Tuning a minibinder against MbtH

The target is the MbtH protein: MDDTEVKKVLVNDEEQYSLWPDYLTVPAGWKETGVSGSKDDCLAYVNEVWTDMRPRSLRVQMDGTQTA

The starting design is a 78-residue minibinder: SDKRILKRIIREAERVAKEEPEYARVIKRIIRKFKRILKNDPKKVKIVVMFYRDNIKVFGGDPLAAIVAFQGLLERLQ

The predicted pose of the binder on its target:
Amino acid sequence: MDDTEVKKVLVNDEEQYSLWPDYLTVPAGWKETGVSGSKDDCLAYVNEVWTDMRPRSLRVQMDGTQTA
Amino acid sequence: SDKRILKRIIREAERVAKEEPEYARVIKRIIRKFKRILKNDPKKVKIVVMFYRDNIKVFGGDPLAAIVAFQGLLERLQ
Repeated sequence: MDDTEVKKVLVNDEEQYSLWPDYLTVPAGWKETGVSGSKDDCLAYVNEVWTDMRPRSLRVQMDGTQTA
Repeated sequence: SDKRILKRIIREAERVAKEEPEYARVIKRIIRKFKRILKNDPKKVKIVVMFYRDNIKVFGGDPLAAIVAFQGLLERLQ
């Protein structure tokens, strides 16, 4: 029931993603990616782009021995 | 324990649902997912708690922003 609603994909500054109902306002700290549609369409996009679920700041700390 | 931390996360989400009537329906759906995980899936409890700990500094003072991130995690975990 609830998973058939139109969703939009949001992203935060830590490069983390969420699926959010299209009719709801975007909460502070999040912005629209421009991707919307069915739950399945949104999830397909998220699965493609959000491959490491750690926040970006932690990822950089753990892997950030430097990229020249 | 991880279960006590998830129970605290659930209580905070319930408080946010009362304070944010616009988002209450979507937050209650997220709470139901947390409760199912709490009762049935200790591996996912650990994942949710680790996600919380990794993000506590990022989400400090903004529990609604944290709930949005949890929704993203939960959709990925199914």

Every structure and every change in binding described here is a computational prediction, not an experimental observation.

The first variant is V68A, in the binder's fourth helix. V68 rests against the target's W20, P27 and W30, and its backbone hydrogen-bonds to the target's S18. For V68A, the model expects binding to fall. Alanine keeps the backbone bond and both tryptophans but no longer reaches P27, and the binder's G72 loses its own bond to S18. The smaller side chain probably leaves this hydrophobic pocket underfilled, and new contacts from the binder's I67 and Q71 don't make up for it.

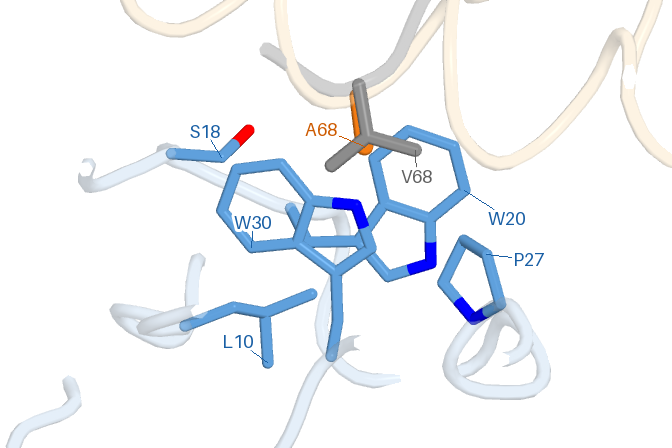
V68A beside the target's S18, W20, P27 and W30, with the old side chain in gray, the new one in orange and target residues in blue. Only one of the repeated predictions is pictured each time, with dashes for its possible hydrogen bonds; a bond that most other predictions lack is treated as absent in the text.

V68M puts a longer, flexible side chain in place of the same valine. I'd call V68M a heavy loser for predicted binding. Methionine touches everything valine did and leans on the target's S18 too, but the binder's A65 and G72 lose their backbone hydrogen bonds to the target's W30 and S18. My inference is that the extra bulk keeps the helix from seating closely. The starting sequence remains the working design.

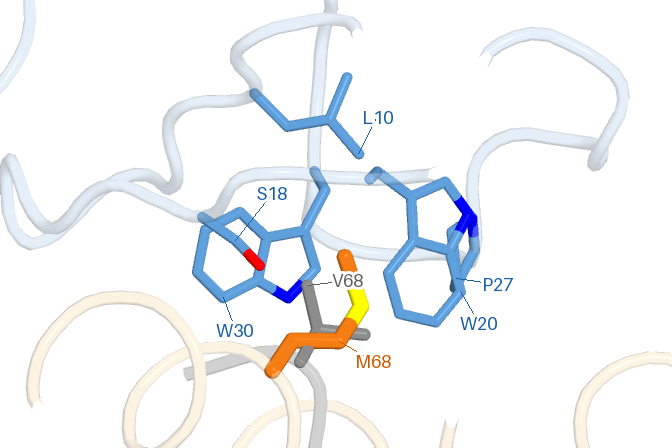
V68M with the target's S18, W20, P27 and W30.

Next is D62E/R76K. The binder's D62 sits in a loop and only grazes the target's A28. R76, in the fourth helix, lies along the target's V46, W50 and M53 and hydrogen-bonds to N47 and the backbone of W50. The modeled pair appears to leave binding unaffected. E62 makes no lasting contact, while K76 reproduces arginine's interactions. That makes chemical sense, since both offer a long, greasy stem tipped with a hydrogen-bond donor. Neither mutation is kept.

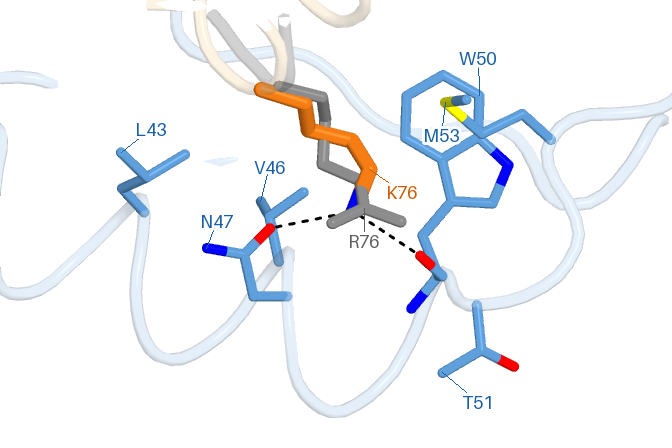
R76K with the target's V46, N47, W50 and M53.

D54Y/V68I changes D54, which meets the target's P55 and L58 from the third helix, along with the valine that sits among the target's W20, P27 and W30. For this pair, the model expects binding to fall sharply. Y54 keeps the same neighbors, but I68 loses W30 and the backbone bond to S18, and the binder's Y23 and L64 give up contacts too. Either mutation could be responsible, though the picture fits a pocket at 68 with little tolerance for a change in size.

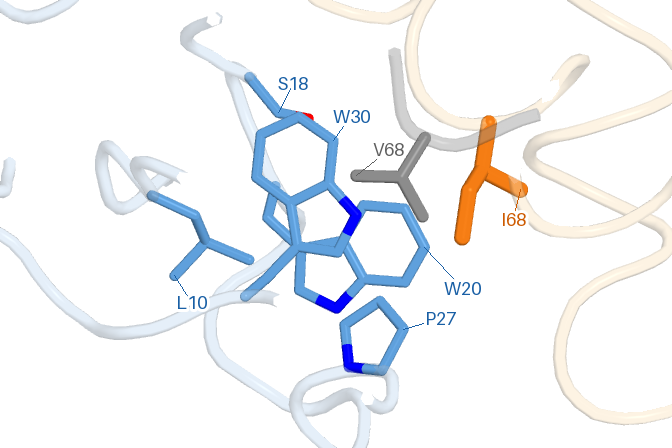
V68I with the target's S18, W20, P27 and W30.

In V26I/A65E, the binder's V26, in the second helix, starts out against the target's W20, P21 and L24, while A65 bonds to the target's W30 through its backbone. I'd call the combination neutral for predicted binding. I26 lets go of L24, and E65 keeps the backbone bond while laying its side chain against W30. Small gains and losses may cancel, or both may be unimportant. The working design is unchanged.

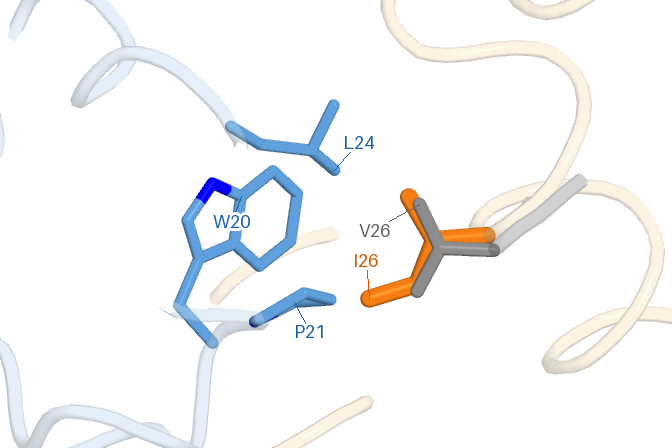
V26I with the target's W20, P21 and L24.

E22P replaces a glutamate in the second helix that hydrogen-bonds to both the side chain and the backbone of the target's T25. In the model, binding appears to stay about the same. Proline makes neither bond and just brushes the target's L24. Exposed hydrogen bonds compete with water and often add little, and proline is usually tolerated near the start of a helix, which may explain the indifference. The glutamate stays.

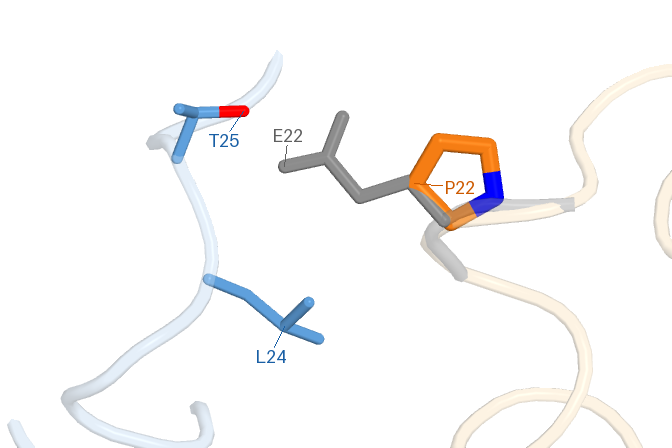
E22P with the target's L24 and T25.

L73P/R76Q alters the far end of the fourth helix, where L73 touches the target's M53 and R76 spans the target's V46, N47, W50 and M53. Here the model expects binding to drop steeply. It finds no reliable placement for the binder, so there are no new contacts to read. Proline inside a helix breaks the backbone's hydrogen bonding, and glutamine is shorter than arginine and uncharged. Either could do damage, and this variant can't separate them.

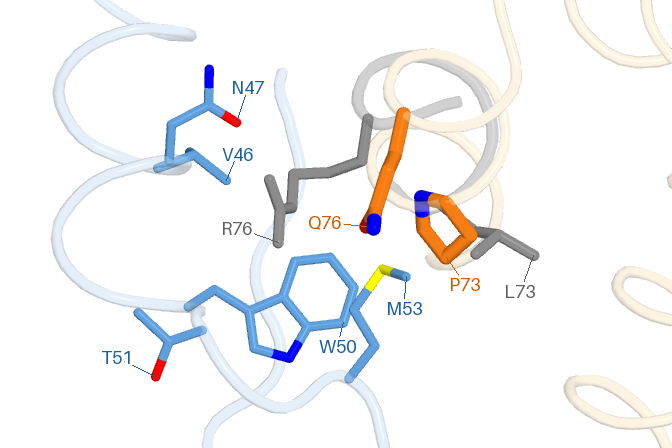
L73P/R76Q laid onto the working design's pose, near the target's V46, N47, W50 and M53.

R25F swaps in an aromatic ring for a second-helix arginine that has no stable contact with the target. I'd call R25F a draw for predicted binding. The ring only skims the target's Y23, and a new hydrogen bond from the binder's Q78 to the target's K39 brings no evident benefit. A large hydrophobic group presumably needs a surface to bury itself against, and it finds little here. It isn't adopted.

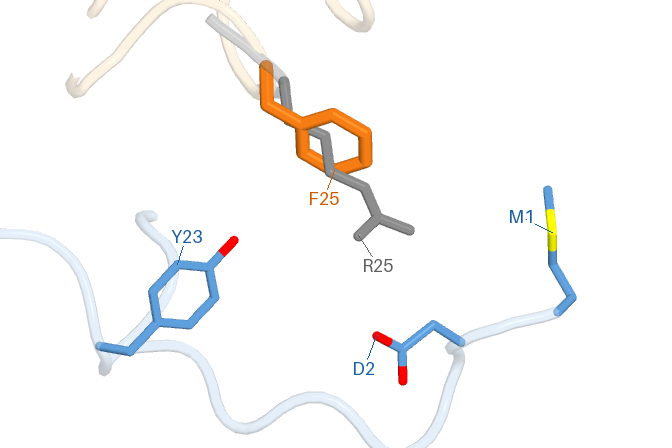
R25F with the target's M1, D2 and Y23.

R29L/A69L introduces leucines on separate helices. The binder's R29 forms salt bridges with the target's D2 and E5 but also sits near the target's positively charged K7, and A69 touches the target's W30. What is modeled here appears to enhance binding, and the variant becomes the working design. L69 reaches the target's Q16 and W50 as well as W30, L29 settles against the target's M1, and the binder's R25 takes over the salt bridge to E5. Filling the space between the tryptophans is an appealing explanation, but so is relieving the repulsion near K7, and neither mutation is tested alone.

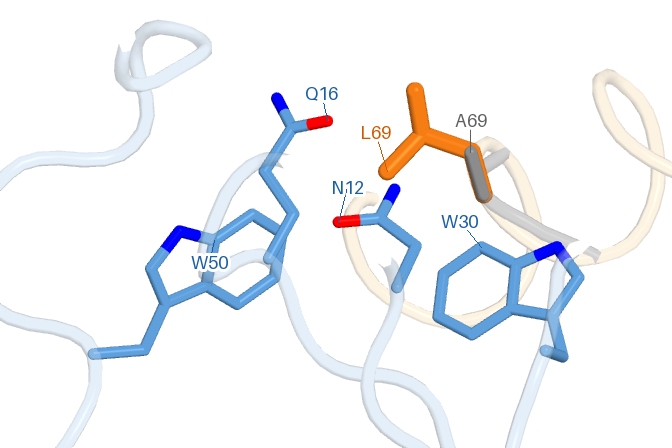
A69L with the target's N12, Q16, W30 and W50.

On this new background comes N55E. The binder's N55, in the third helix, hydrogen-bonds to the target's Q16 and rests on the target's P55. For N55E, the model expects weaker binding. Glutamate is left with only glancing contact to both, and the binder's F51 and D54 slip away from the target's W50 and L58. It is longer than asparagine, cannot donate a hydrogen bond, and brings negative charge near the target's E14, any of which might unsettle this helix. Asparagine stays.

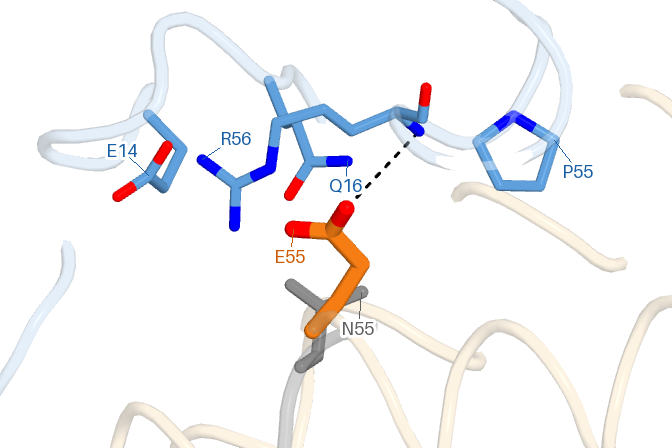
N55E with the target's E14, Q16 and P55, the old binder laid onto the new pose.

L64A/Q71R changes the fourth helix at L64, which leans on the target's P27, and at Q71, which makes only light contact with the target's S18 and L19. I'd call this pair a clear loser, with a large drop in predicted binding. A64 still touches P27. R71 hydrogen-bonds to the backbone of L19 and reaches W20 and P21, but it also approaches the target's K7, a like charge. Meanwhile the binder's Y23, R25 and V26 all lose interactions. Arginine may be repelled by K7 and crowding the second helix, although the smaller side chain at 64 could share the blame.

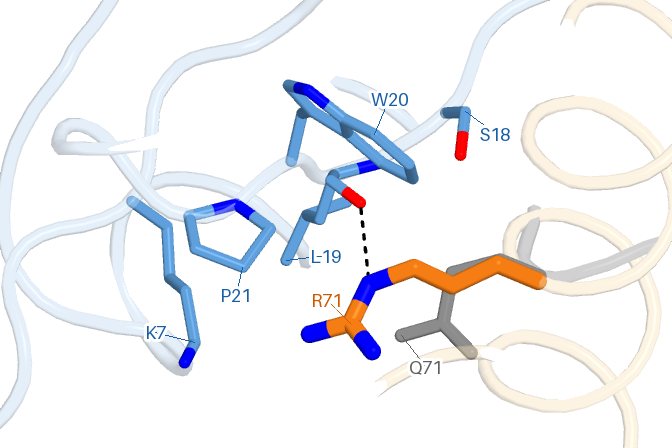
Q71R with the target's K7, L19, W20 and P21.

A65Y acts on an alanine near the start of the fourth helix whose contribution is a backbone hydrogen bond to the target's W30. The modeled mutation appears to strengthen binding, and it joins the working design. Tyrosine keeps that bond, lays its ring against the target's N12, G29 and W30, and hydrogen-bonds to N12, with nothing lost elsewhere. A broad ring with a polar tip seems well suited to this partly polar surface. Glutamate here also touched W30, in a paired variant with no gain, so the wider coverage and the reach to N12 may be what counts.

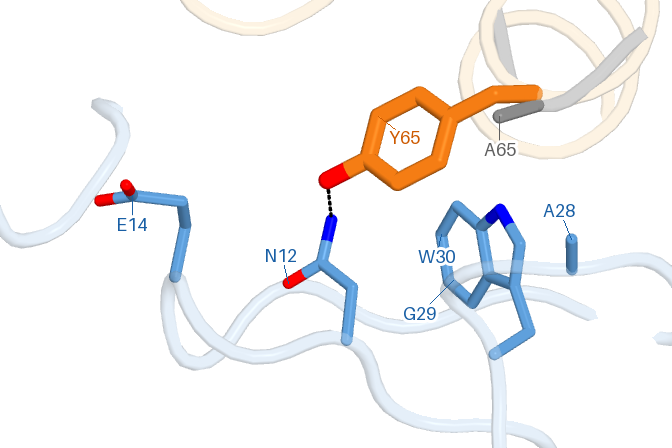
A65Y with the target's N12, G29 and W30.

V58L lengthens a third-helix side chain that sits against the target's E14 and P55. For V58L, the model expects binding to hold. Leucine has the same partners as valine, while the binder's L69 loses touch with the target's W50. The added carbon apparently finds nothing new to cover, and the working design keeps valine.

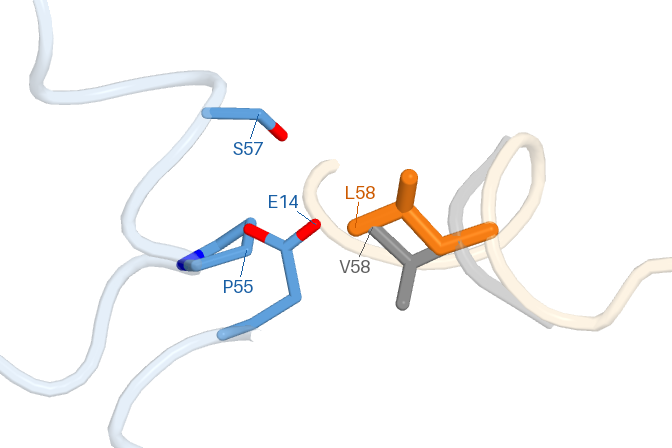
V58L with the target's E14, P55 and S57.

Q78N shortens the binder's C-terminal residue, which has only a faint contact with the target's K39. I'd call Q78N neutral for predicted binding. Asparagine has no consistent partner on the target, but there was little to lose from what is probably a mobile chain end. The mutation isn't carried forward.

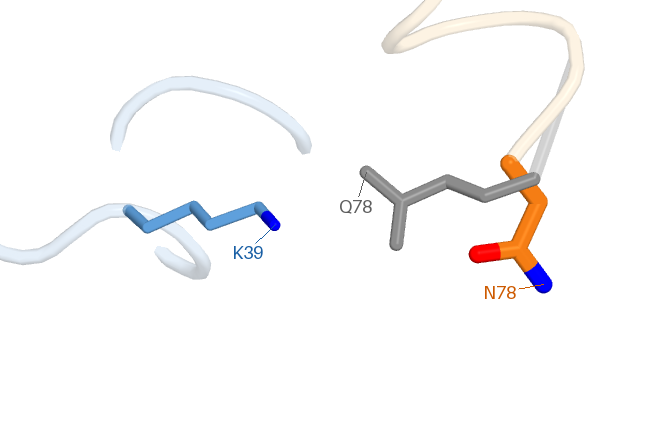
Q78N with the target's K39.

L73V trims the fourth-helix leucine that touches the target's M53. In the model, this appears to impair binding. Valine still meets M53 and no other interaction changes, so the contacts don't explain the result. It may fit less snugly, and its branching close to the backbone makes it a poorer helix former than leucine, which is retained.

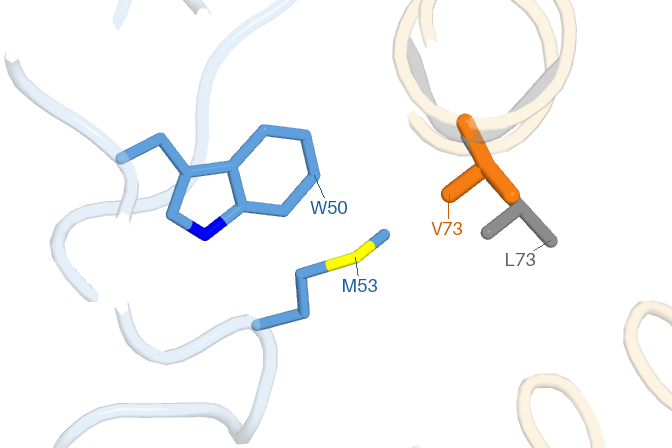
L73V with the target's W50 and M53.

E75K reverses a charge on the same helix. The binder's E75 lies against the target's L19 and forms a salt bridge with the target's K39. For E75K, the model expects binding to fall a long way, and it can no longer place the binder with confidence. The likely reason is that an attraction to K39 has become a repulsion. Since this is a single mutation, it points directly at position 75, though it doesn't show how an uncharged residue would fare.

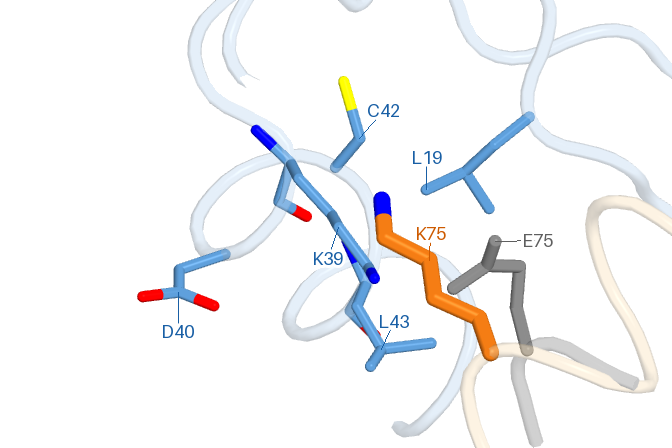
E75K laid onto the working design's pose, near the target's L19 and K39.

R25L revisits the binder's R25, which in the working design forms a salt bridge with the target's E5. I'd say R25L makes no real difference to predicted binding. The bridge disappears and leucine merely grazes the target's Y23, much as phenylalanine did. This exposed charge pair seems to be worth little, so it is an unlikely explanation for the earlier gain from R29L/A69L. Arginine stays.

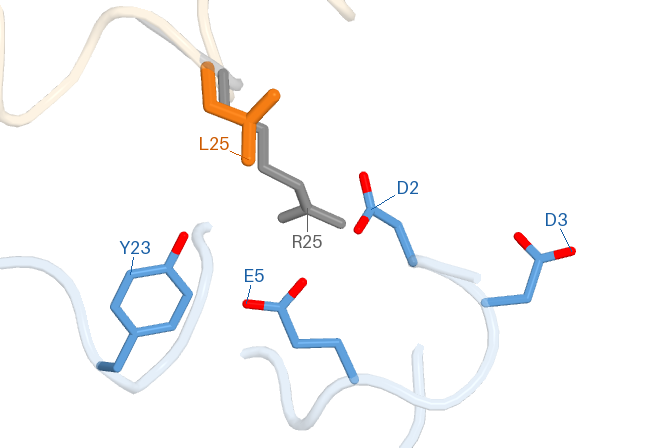
R25L with the target's E5 and Y23.

Y23F/R76Y changes opposite ends of the interface. The binder's Y23 nestles against the target's W20, L24 and P27 and hydrogen-bonds to T25, while R76 holds the target's V46, N47, W50 and M53. What is modeled appears to impair binding severely. The binder adopts a different pose, with F23 making no sustained contact and Y76 landing on the target's W20. Losing the hydroxyl at 23 could matter, as could trading a flexible, charged side chain for a rigid ring at 76, and the two effects can't be told apart.

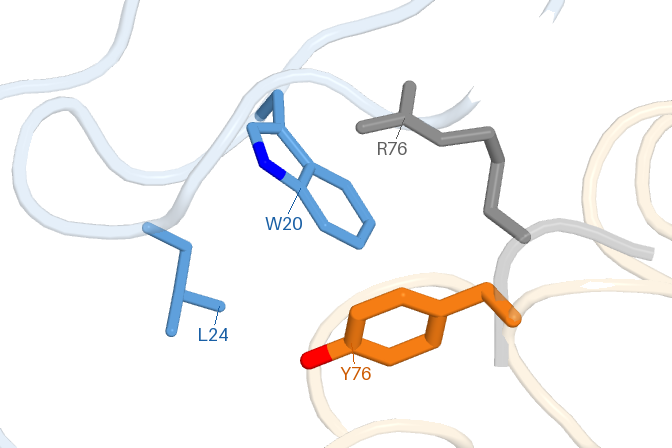
R76Y with the target's W20 and L24, the old binder laid onto the new pose.

R76P changes that arginine alone, with its contacts along the target's V46, W50 and M53 and its hydrogen bonds to N47 and the W50 backbone. For R76P, the model expects a large loss of binding, and no trustworthy pose emerges. Proline has neither the reach nor the donor groups that arginine and lysine share, and it may also distort the end of the helix.

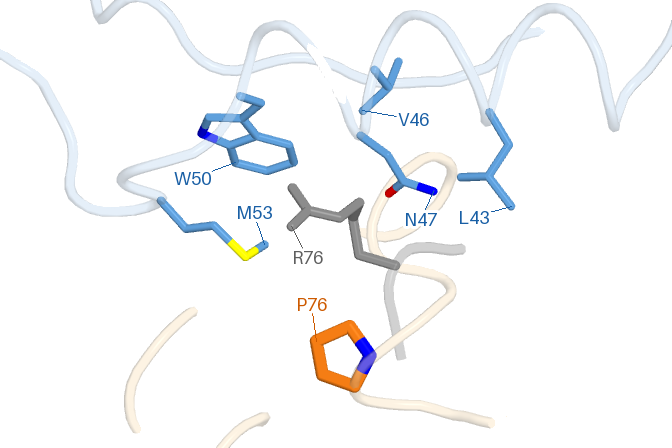
R76P laid onto the working design's pose, near the target's V46, N47, W50 and M53.

The best design overall carries R29L/A65Y/A69L. It has a confidently modeled interface and is predicted to bind far better than the start.

Its sequence is: SDKRILKRIIREAERVAKEEPEYARVIKLIIRKFKRILKNDPKKVKIVVMFYRDNIKVFGGDPLYAIVLFQGLLERLQ

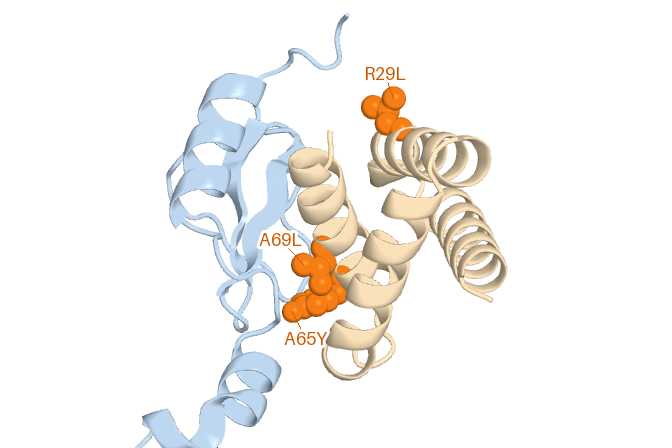
The final complex, with the target in pale blue, the binder in pale orange and the side chains that differ from the start as orange spheres.

The predictions favor a binder whose fourth helix sits closely on the target's W20, W30 and W50, with backbone hydrogen bonds to S18 and W30. On that helix they favor valine at 68, where both smaller and larger side chains fare worse, and tyrosine at 65 to cover the target's W30 and bond to N12. Leucine at 69 fills the space toward the target's W50, though its benefit is seen only together with leucine at 29. Farther along, they favor leucine at 73, glutamate at 75 opposite the target's K39, and a long hydrogen-bond donor at 76, either arginine or apparently lysine.

On the supporting helices, the predictions favor asparagine at 55 for the target's Q16, and give no reason to give up tyrosine at 23. Binder positions 22, 25, 26, 58, 62 and 78 appear to tolerate the changes tried, without gain. They argue against extra bulk at 68, glutamate at 55, proline in the fourth helix, and positive charge facing the target's K39 or, less certainly, its K7.